Q: The target is a DUF559 domain-containing protein: MRANRRKNTGPEITLRRALREAGLSGYRLQWKVPGRPDIAYPGRKVAIFVNGCFWHMCPRCNLPLPRSNQDYWIPKLRRNKERDSEKREALEETGWTVITVWECEIRTEIEAVVGRIAHELDGRSKEL

The starting antibody Fv, numbered sequentially along its heavy (HC) and light (LC) chains, is: VH: QVQLVQSGAEVKKPGASVKVSCKGSGYRFKVHSMHWVRQAPGQRLEWIGEIKIVINETKYNQKFKGRVTLTVDISASTAYMELSSLRSEDTAVYYCARLSFQLSSALDIWGQGTLVTVSS VL: DVVMTQSPLSLPVTPGEPASISCRSSQSLLYNDGNNRLNWYLQKPGQSPQLLIYGASNRASGVPDRFSGSGSGTDFTLKISRVEAEDVGVYYCMQTLHSPPTFGQGTKVEIK

Predicted structure:
């Protein structure tokens, strides 16, 4: 029904494995910055959010809204989208690069996801 | 600099196999997929297949069903394409090309090409 | 397979003249991220293909600004505002959205 697991989901594990295989294993989990990204590279200020396609209203999947209990679902999904924007803005104001990765992308385009992350990491110097 | 360097030209008889190598340098070899494309004389470019190196998965053009095998040696930063049961119609220049995800999945770097001639 | 159709197939030009090449796809190339998976390549005589335009309209690094791409969905155009002698060769469009990736027939640009 409402299975909302925020950590160590299948997509998150798949992404972390792919990052390790690509030589990008220097990340931290649960790093305490605005938004608490799923994966962080603090030295390079790269934050990665792994978003579920339903809960975060993935623009790629274009999933239909639930047909029942819309009074519950519509405000909740709208608030999640607003929080995503707030987290991104807060991080960007402090110099972080924010990468949103959708679970559908992990499932179908994992190489593209890893390539985008590698590109951002290769373009940034470590801080102090 | 970023480059792909392929093995040299080959002359083969019908029924033989050929294995073309493609060595990548100047970039993170593992985070790009490698694609193979051929061009027969006077013909358009034709996609052969790809290998997604990060997850070691391949996809092939159905036209080549069962005759093509793509592999990599990650420690050598080298991709291989093997084409078996060669026919005269397989005479072509064979290219490796790197896919760039940031460039909307374009093939941004190409090898110099390897001429494979199949004749009796 | 997605059919990519280029027009014209042969394009003789005088240096300094503009050139325009059409590419039509049998299926939409617009991906769900808002970008078209349509790329343009130039194959100069005796060379491997080189990327000119990616995502229908973005110039690759080092490509002169006389090259421009446009279009979306199924209809795409490559323009060269002023053809130079070094622009001779065969131009290909390529789609990478549908499997297998496919190329157009090529447009041979040559100096008349």
């Amino acid at each position: 029904m409402r299975a909302n697991r925020r950590k160590n989901t299948g997509p998150e594990i798949t992404l972390r494995r792919a990052l390790r295989e690509a030589g990008l294993s220097g990340y931290r989990l649960q790093w305490k910055v605005p938004g608490r990204p799923d994966i962080a590279y603090p030295g390079r200020k790269v934050a990665i959010f792994v978003n579920g396609c339903f809960w975060h209203m993935c623009p790629r999947c274009n999933l239909p809204l639930p047909r029942s209990n819309q009074d519950y679902w519509i405000p909740k999904l709208r608030r999640n989208k607003e929080r995503d924007s707030e987290k991104r803005e807060a991080l960007e104001e402090t110099g972080w690069t924010v990468i949103t990765v959708w679970e559908c992308e992990i499932r179908t385009e994992i190489e593209a996801v890893v390539g985008r992350i590698a590109h951002e990491l290769d373009g940034r110097s470590k801080e102090l | 600099q970023v480059q792909l360097v392929q093995s040299g030209a080959e002359v083969k008889k019908p029924g033989a196999s050929v294995k073309v190598s493609c060595k990548g340098s100047g970039y993170r070899f593992k985070v790009h997929s490698m694609h193979w494309v051929r061009q027969a004389p006077g013909q358009r470019l034709e996609w052969i297949g790809e290998i997604k190196i990060v997850i070691n998965e391949t996809k092939y053009n159905q036209k080549f069903k069962g005759r093509v095998t793509l592999t990599v040696d990650i420690s050598a930063s080298t991709a291989y394409m093997e084409l078996s049961s060669l026919r005269s119609e397989d005479t072509a220049v064979y290219y490796c090309a790197r896919l760039s995800f940031q460039l909307s999945s374009a093939l941004d770097i190409w090898g110099q090409g390897t001429l494979v001639t199949v004749s009796s | 397979d997605v059919v990519m159709t280029q027009s014209p197939l042969s394009l003789p030009v005088t240096p300094g003249e503009p050139a325009s090449i059409s590419c039509r796809s049998s299926q939409s190339l617009l991906y769900n991220d808002g970008n078209n998976r349509l790329n343009w390549y130039l194959q100069k005589p005796g060379q491997s293909p080189q990327l000119l335009i990616y995502g229908a309209s973005n110039r690759a690094s080092g490509v002169p600004d006389r090259f421009s791409g446009s279009g979306s969905g199924t209809d795409f155009t490559l323009k060269i505002s002023r053809v130079e002698a070094e622009d001779v060769g065969v131009y290909y469009c390529m789609q990478t959205l549908h499997s297998p990736p496919t190329f157009g027939q090529g447009t041979k640009v040559e100096i008349k």

A: All structures and binding outcomes here are computer predictions, not measurements.

Q: The first step puts tyrosine in place of HC Arg28, which forms a salt bridge with target Asp122. True or false: this would favor binding.

A: False; it is predicted to disfavor binding, so the start remains the reference, the best design so far. No reliable pose emerges, but losing the positive charge probably matters.

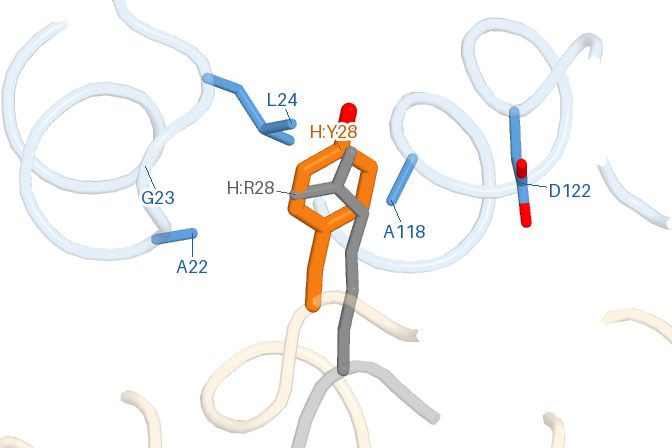
Tyrosine (orange) in place of HC Arg28 (gray), with target Leu24 and Asp122 (blue). Each close-up shows one of several predicted models, with close polar atoms joined by dashes; a bond that most other predictions lack is treated as absent in the text.

Q: HC Lys52 rests against target Glu111. With aspartate in its place, does the variant bind more tightly?

A: No, less tightly, by prediction. Its placement is uncertain, though aspartate could repel the glutamate.

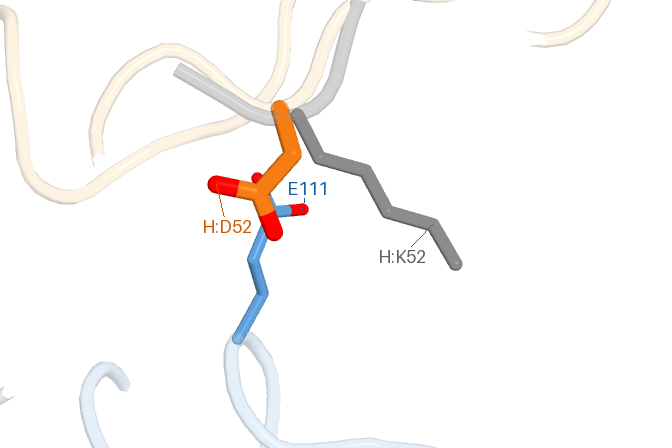
Aspartate in place of HC Lys52, overlaid on the earlier pose, with target Glu111.

Q: Does arginine in place of HC Lys52, beside that same glutamate, undermine what the reference does well?

A: Yes, it undermines predicted binding. There is no dependable pose, but with the charge retained, arginine's bulkier tip may be the problem.

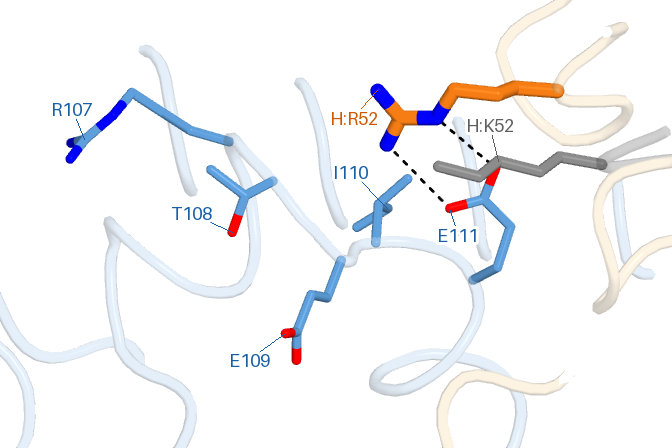
Arginine in place of HC Lys52, with target Glu109 and Glu111.

Q: True or false: isoleucine in place of HC Arg28, the partner of target Asp122, would favor binding.

A: False; modelled binding weakens. The contacts are unresolved, but isoleucine cannot form a salt bridge.

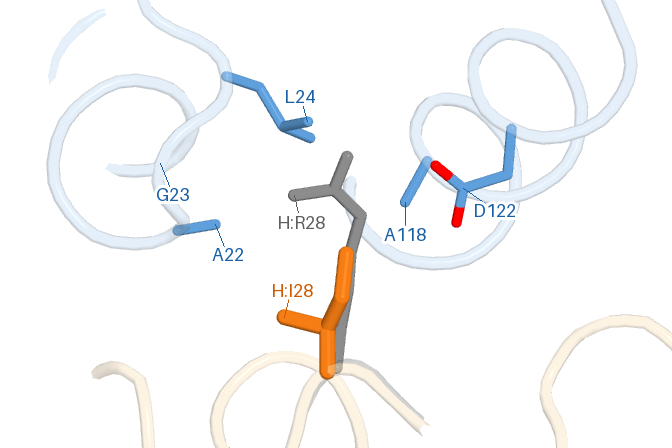
Isoleucine in place of HC Arg28, overlaid on the earlier pose, with target Asp122.

Q: HC Val54 touches target Glu111. Does leucine in its place give tighter binding?

A: Yes, far tighter in the prediction, and this becomes the reference. HC Leu54 keeps that contact and adds target Glu21, Ala22 and Val114. The longer nonpolar side chain probably fills space between two helices that valine cannot reach.

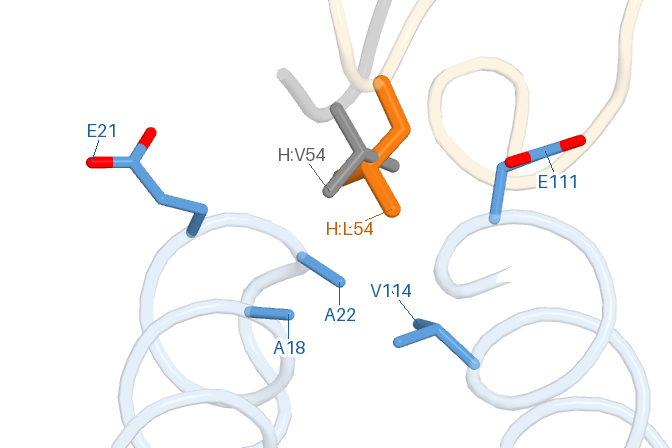
Leucine in place of HC Val54, with target Glu21, Ala22, Glu111 and Val114.

Q: HC Arg28 now lies against target Leu24 while pairing with Asp122. Does histidine in its place undermine the reference?

A: Yes, computed binding suffers. Histidine hydrogen-bonds to the backbone of target Ala22 but loses both earlier contacts, probably because it is shorter and mostly uncharged.

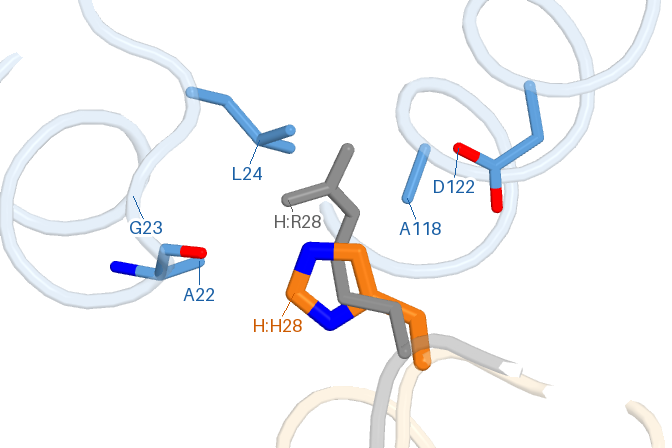
Histidine in place of HC Arg28, with target Ala22, Leu24 and Asp122.

Q: This step puts tyrosine in place of HC Phe101, which touches target Glu111 and Ala112, and arginine in place of HC Leu103, which has no lasting target contact. True or false: together they would favor binding.

A: True, by prediction, and both enter the reference. HC Tyr101 keeps the same partners, HC Arg103 finds no stable one, and HC Arg28 gains a hydrogen bond to the backbone of target Ala22. The contacts don't reveal which edit helps.

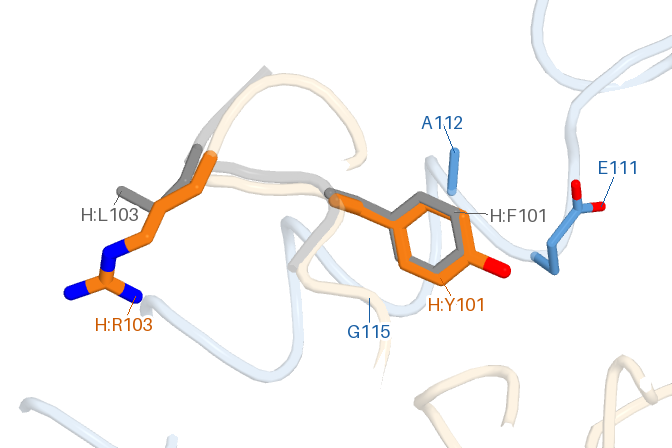
Tyrosine in place of HC Phe101 and arginine in place of HC Leu103, with target Glu111 and Ala112.

Q: HC Val31 touches target Ala22 and Ala118; HC Tyr101 touches target Glu111 and Ala112. With leucine and threonine in their respective places, is binding tighter?

A: No, it is expected to be looser. HC Leu31 retains only target Ala22, and HC Thr101 only target Glu111. The binder shifts, and HC Arg28 loses its salt bridge. Crowding by leucine or loss of the ring could be responsible.

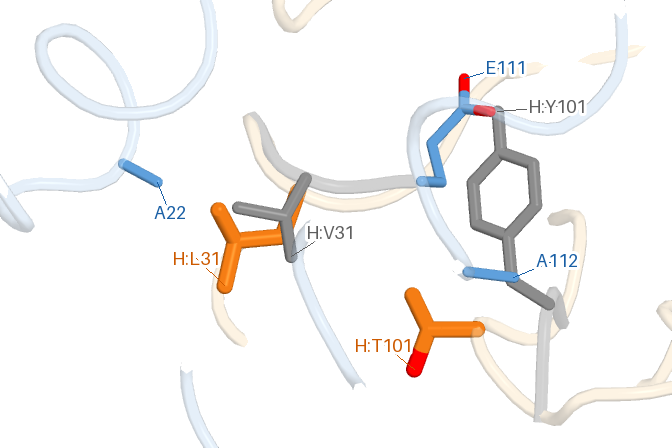
Leucine in place of HC Val31 and threonine in place of HC Tyr101, the old binder overlaid on the new pose, with target Ala22 and Glu111.

Q: LC Tyr31 leans on target Glu109 and hydrogen-bonds to it. Does phenylalanine in its place undermine the reference?

A: Yes, predicted binding declines. The ring only grazes target Arg60 and Glu109, and LC Asn32 loses a hydrogen bond to that arginine. The hydroxyl likely anchors this loop.

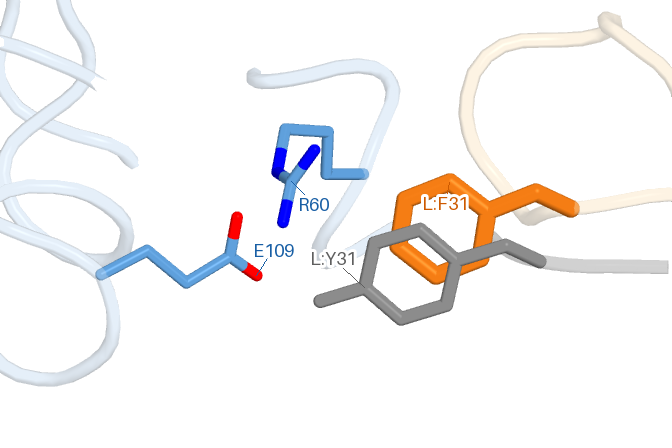
Phenylalanine in place of LC Tyr31, with target Arg60 and Glu109.

Q: HC Arg28 now engages the target's Ala22 backbone, Leu24 and Asp122. True or false: on this reference, histidine in its place would favor binding.

A: False; it strongly disfavors modelled binding. Histidine merely rests against target Asp122, apparently lacking the reach and charge to hold all those partners.

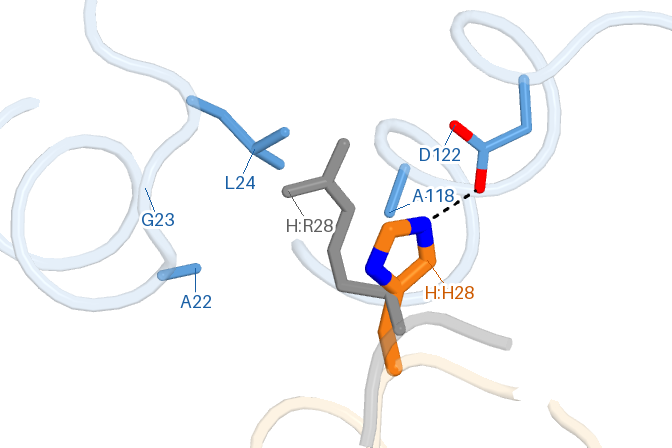
Histidine in place of HC Arg28, with target Ala22, Leu24 and Asp122.

Q: Does asparagine in place of LC Tyr31, the hydrogen-bond partner of target Glu109, tighten binding?

A: No, computed binding loosens. Asparagine makes no persistent target contact, and LC Asn32 again loses a hydrogen bond to target Arg60. Polarity without tyrosine's length seems insufficient.

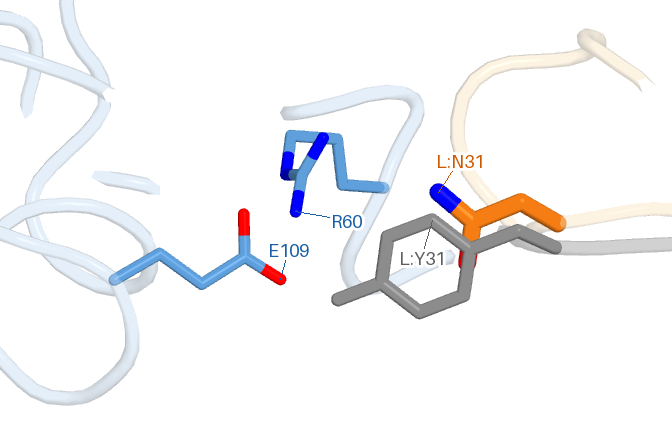
Asparagine in place of LC Tyr31, with target Arg60 and Glu109.

Q: Take threonine in place of HC Ser100, which has no stable target contact, and phenylalanine in place of HC Tyr101, which meets target Glu111 and Ala112. Does this step undermine the reference?

A: Yes, in the prediction. HC Thr100 gains no partner, the ring moves to target Gly115, Arg116 and His119, and HC Gln102 loses that histidine. Phenylalanine sat at the original site in the starting design, so the missing hydroxyl alone may not explain this.

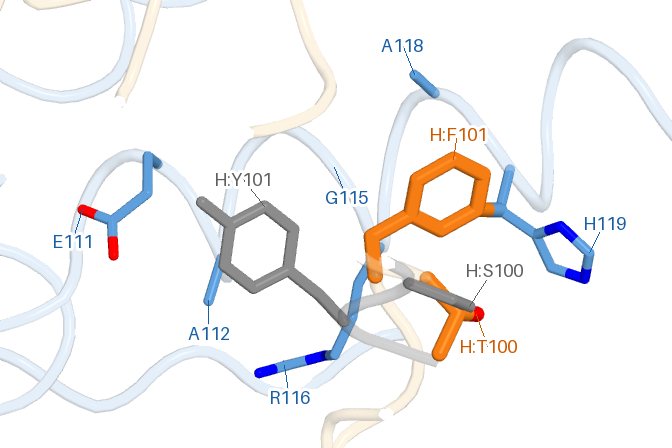
Threonine in place of HC Ser100 and phenylalanine in place of HC Tyr101, with target Gly115, Arg116 and His119.

Q: Now pair that phenylalanine edit with proline in place of HC Gln102, which touches target His119. True or false: this would favor binding.

A: False; predicted binding is far weaker, with no trustworthy pose. Proline may distort the loop, though its effect isn't isolated.

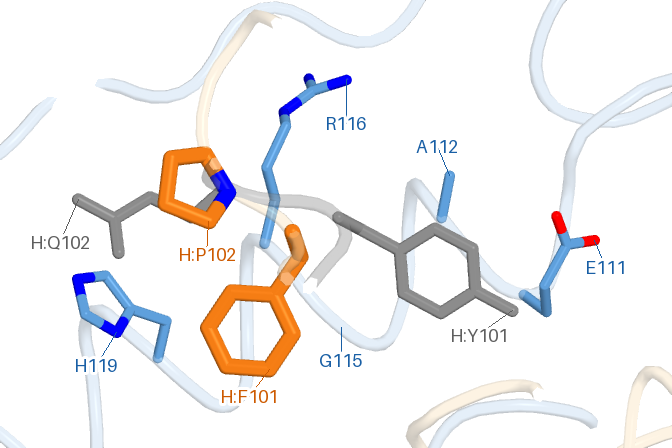
Phenylalanine in place of HC Tyr101 and proline in place of HC Gln102, with target Glu111 and His119.

Q: HC Lys30 holds target Glu21 through packing, a salt bridge and a backbone hydrogen bond. Does glutamate in its place give tighter binding?

A: No, much looser, as modelled. The pose is unresolved, but an attraction probably becomes a repulsion.

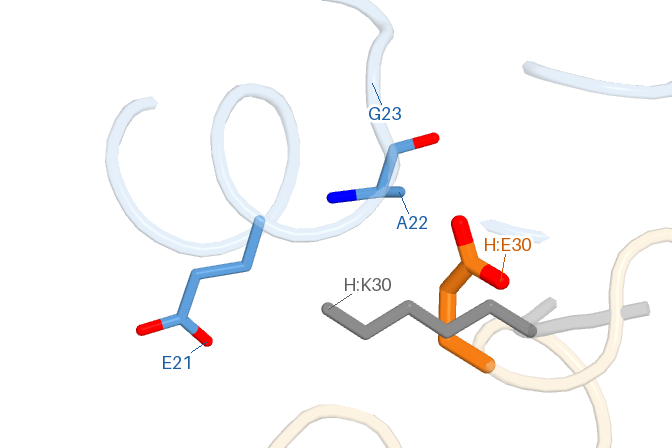
Glutamate in place of HC Lys30, with target Glu21.

Q: Does aspartate in place of HC Tyr101, which lies on target Glu111 and Ala112, undermine the reference?

A: Yes, predicted binding falls sharply. Aspartate sits instead by target Gly115, Arg116 and His119, while HC Arg28 loses target Ala22 and Leu24. A small acid likely cannot replace the ring beside a glutamate.

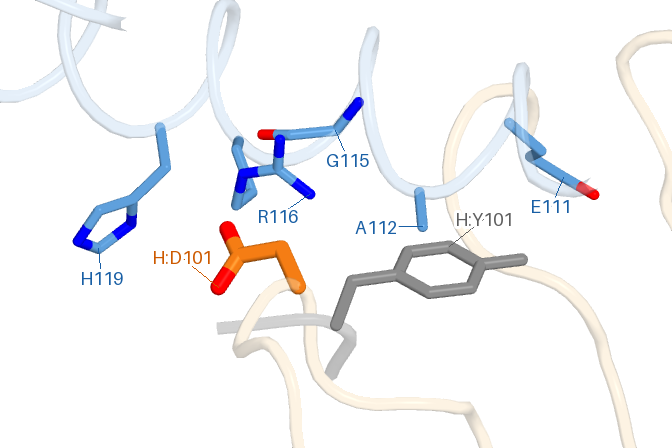
Aspartate in place of HC Tyr101, with target Glu111, Arg116 and His119.

Q: True or false: lysine in place of HC Tyr101, at that same Glu111 and Ala112 patch of the target, would favor binding.

A: False; computed binding is far worse. Lysine only brushes the patch, the binder shifts, and HC Arg28 loses its salt bridge. With either charge faring badly, the ring's broad surface seems to be what counts.

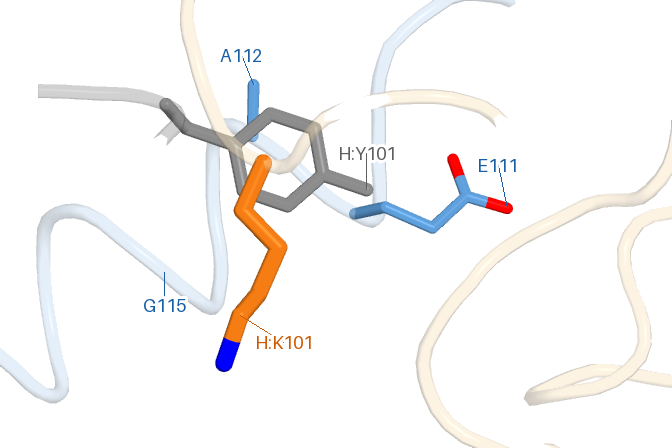
Lysine in place of HC Tyr101, with target Glu111, Ala112 and Gly115.

Q: HC Ser100 has no regular target partner. With glutamate in its place, does the variant bind more tightly?

A: Yes, more tightly by prediction, making it the reference. HC Glu100 rests against target His119, and HC Tyr101 adds target Gly115. New hydrogen bonds link HC Gln102 to target Glu120 and HC Arg28 to the backbone of target Gly23. Glutamate's reach may settle the loop against the helix.

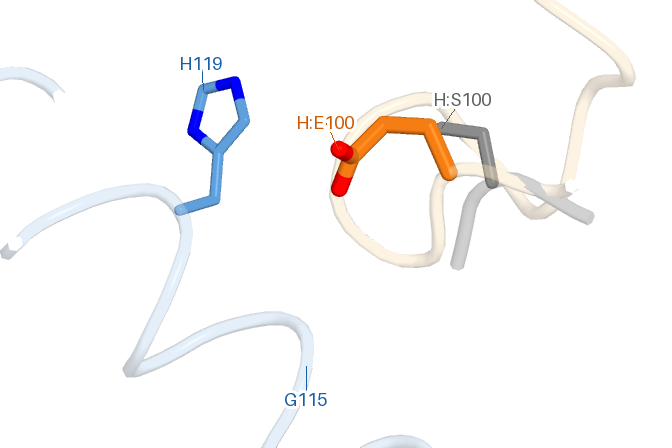
Glutamate in place of HC Ser100, with target Gly115 and His119.

Q: Which design ranks best overall?

A: The one carrying HC Leu54, HC Glu100, HC Tyr101 and HC Arg103. Its predicted binding is far better than the start's, with moderate confidence in the interface: VH: QVQLVQSGAEVKKPGASVKVSCKGSGYRFKVHSMHWVRQAPGQRLEWIGEIKILINETKYNQKFKGRVTLTVDISASTAYMELSSLRSEDTAVYYCARLEYQRSSALDIWGQGTLVTVSS VL: DVVMTQSPLSLPVTPGEPASISCRSSQSLLYNDGNNRLNWYLQKPGQSPQLLIYGASNRASGVPDRFSGSGSGTDFTLKISRVEAEDVGVYYCMQTLHSPPTFGQGTKVEIK

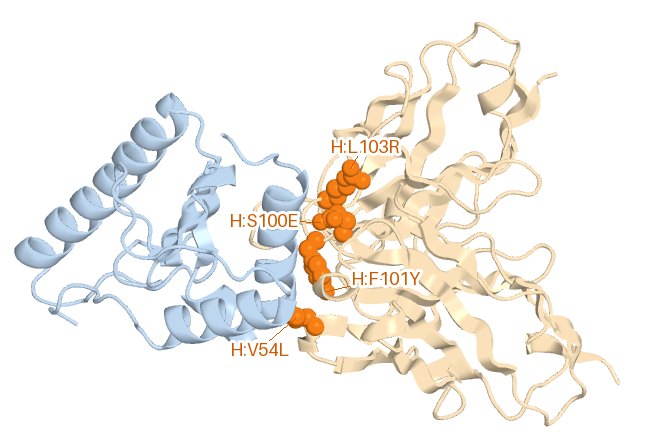
The final complex, with the target pale blue, the binder pale orange and side chains that differ from the start as orange spheres.

Q: What does this target want from a binder?

A: The predictions favor positive charges facing its acids: HC Arg28 at target Asp122, HC Lys30 at target Glu21, and HC Lys52 at target Glu111. They favor leucine at HC 54 spanning the helices, an aromatic ring at HC 101, and glutamate at HC 100 reaching target His119. At LC 31 they favor tyrosine, which in the best design hydrogen-bonds to target Arg60 and Glu109. HC Val31 and HC Gln102 add helix contacts, though neither is edited alone.

They disfavor removing or reversing those positive charges, arginine at HC 52, a charged residue at HC 101, and losing either the hydroxyl or the length at LC 31.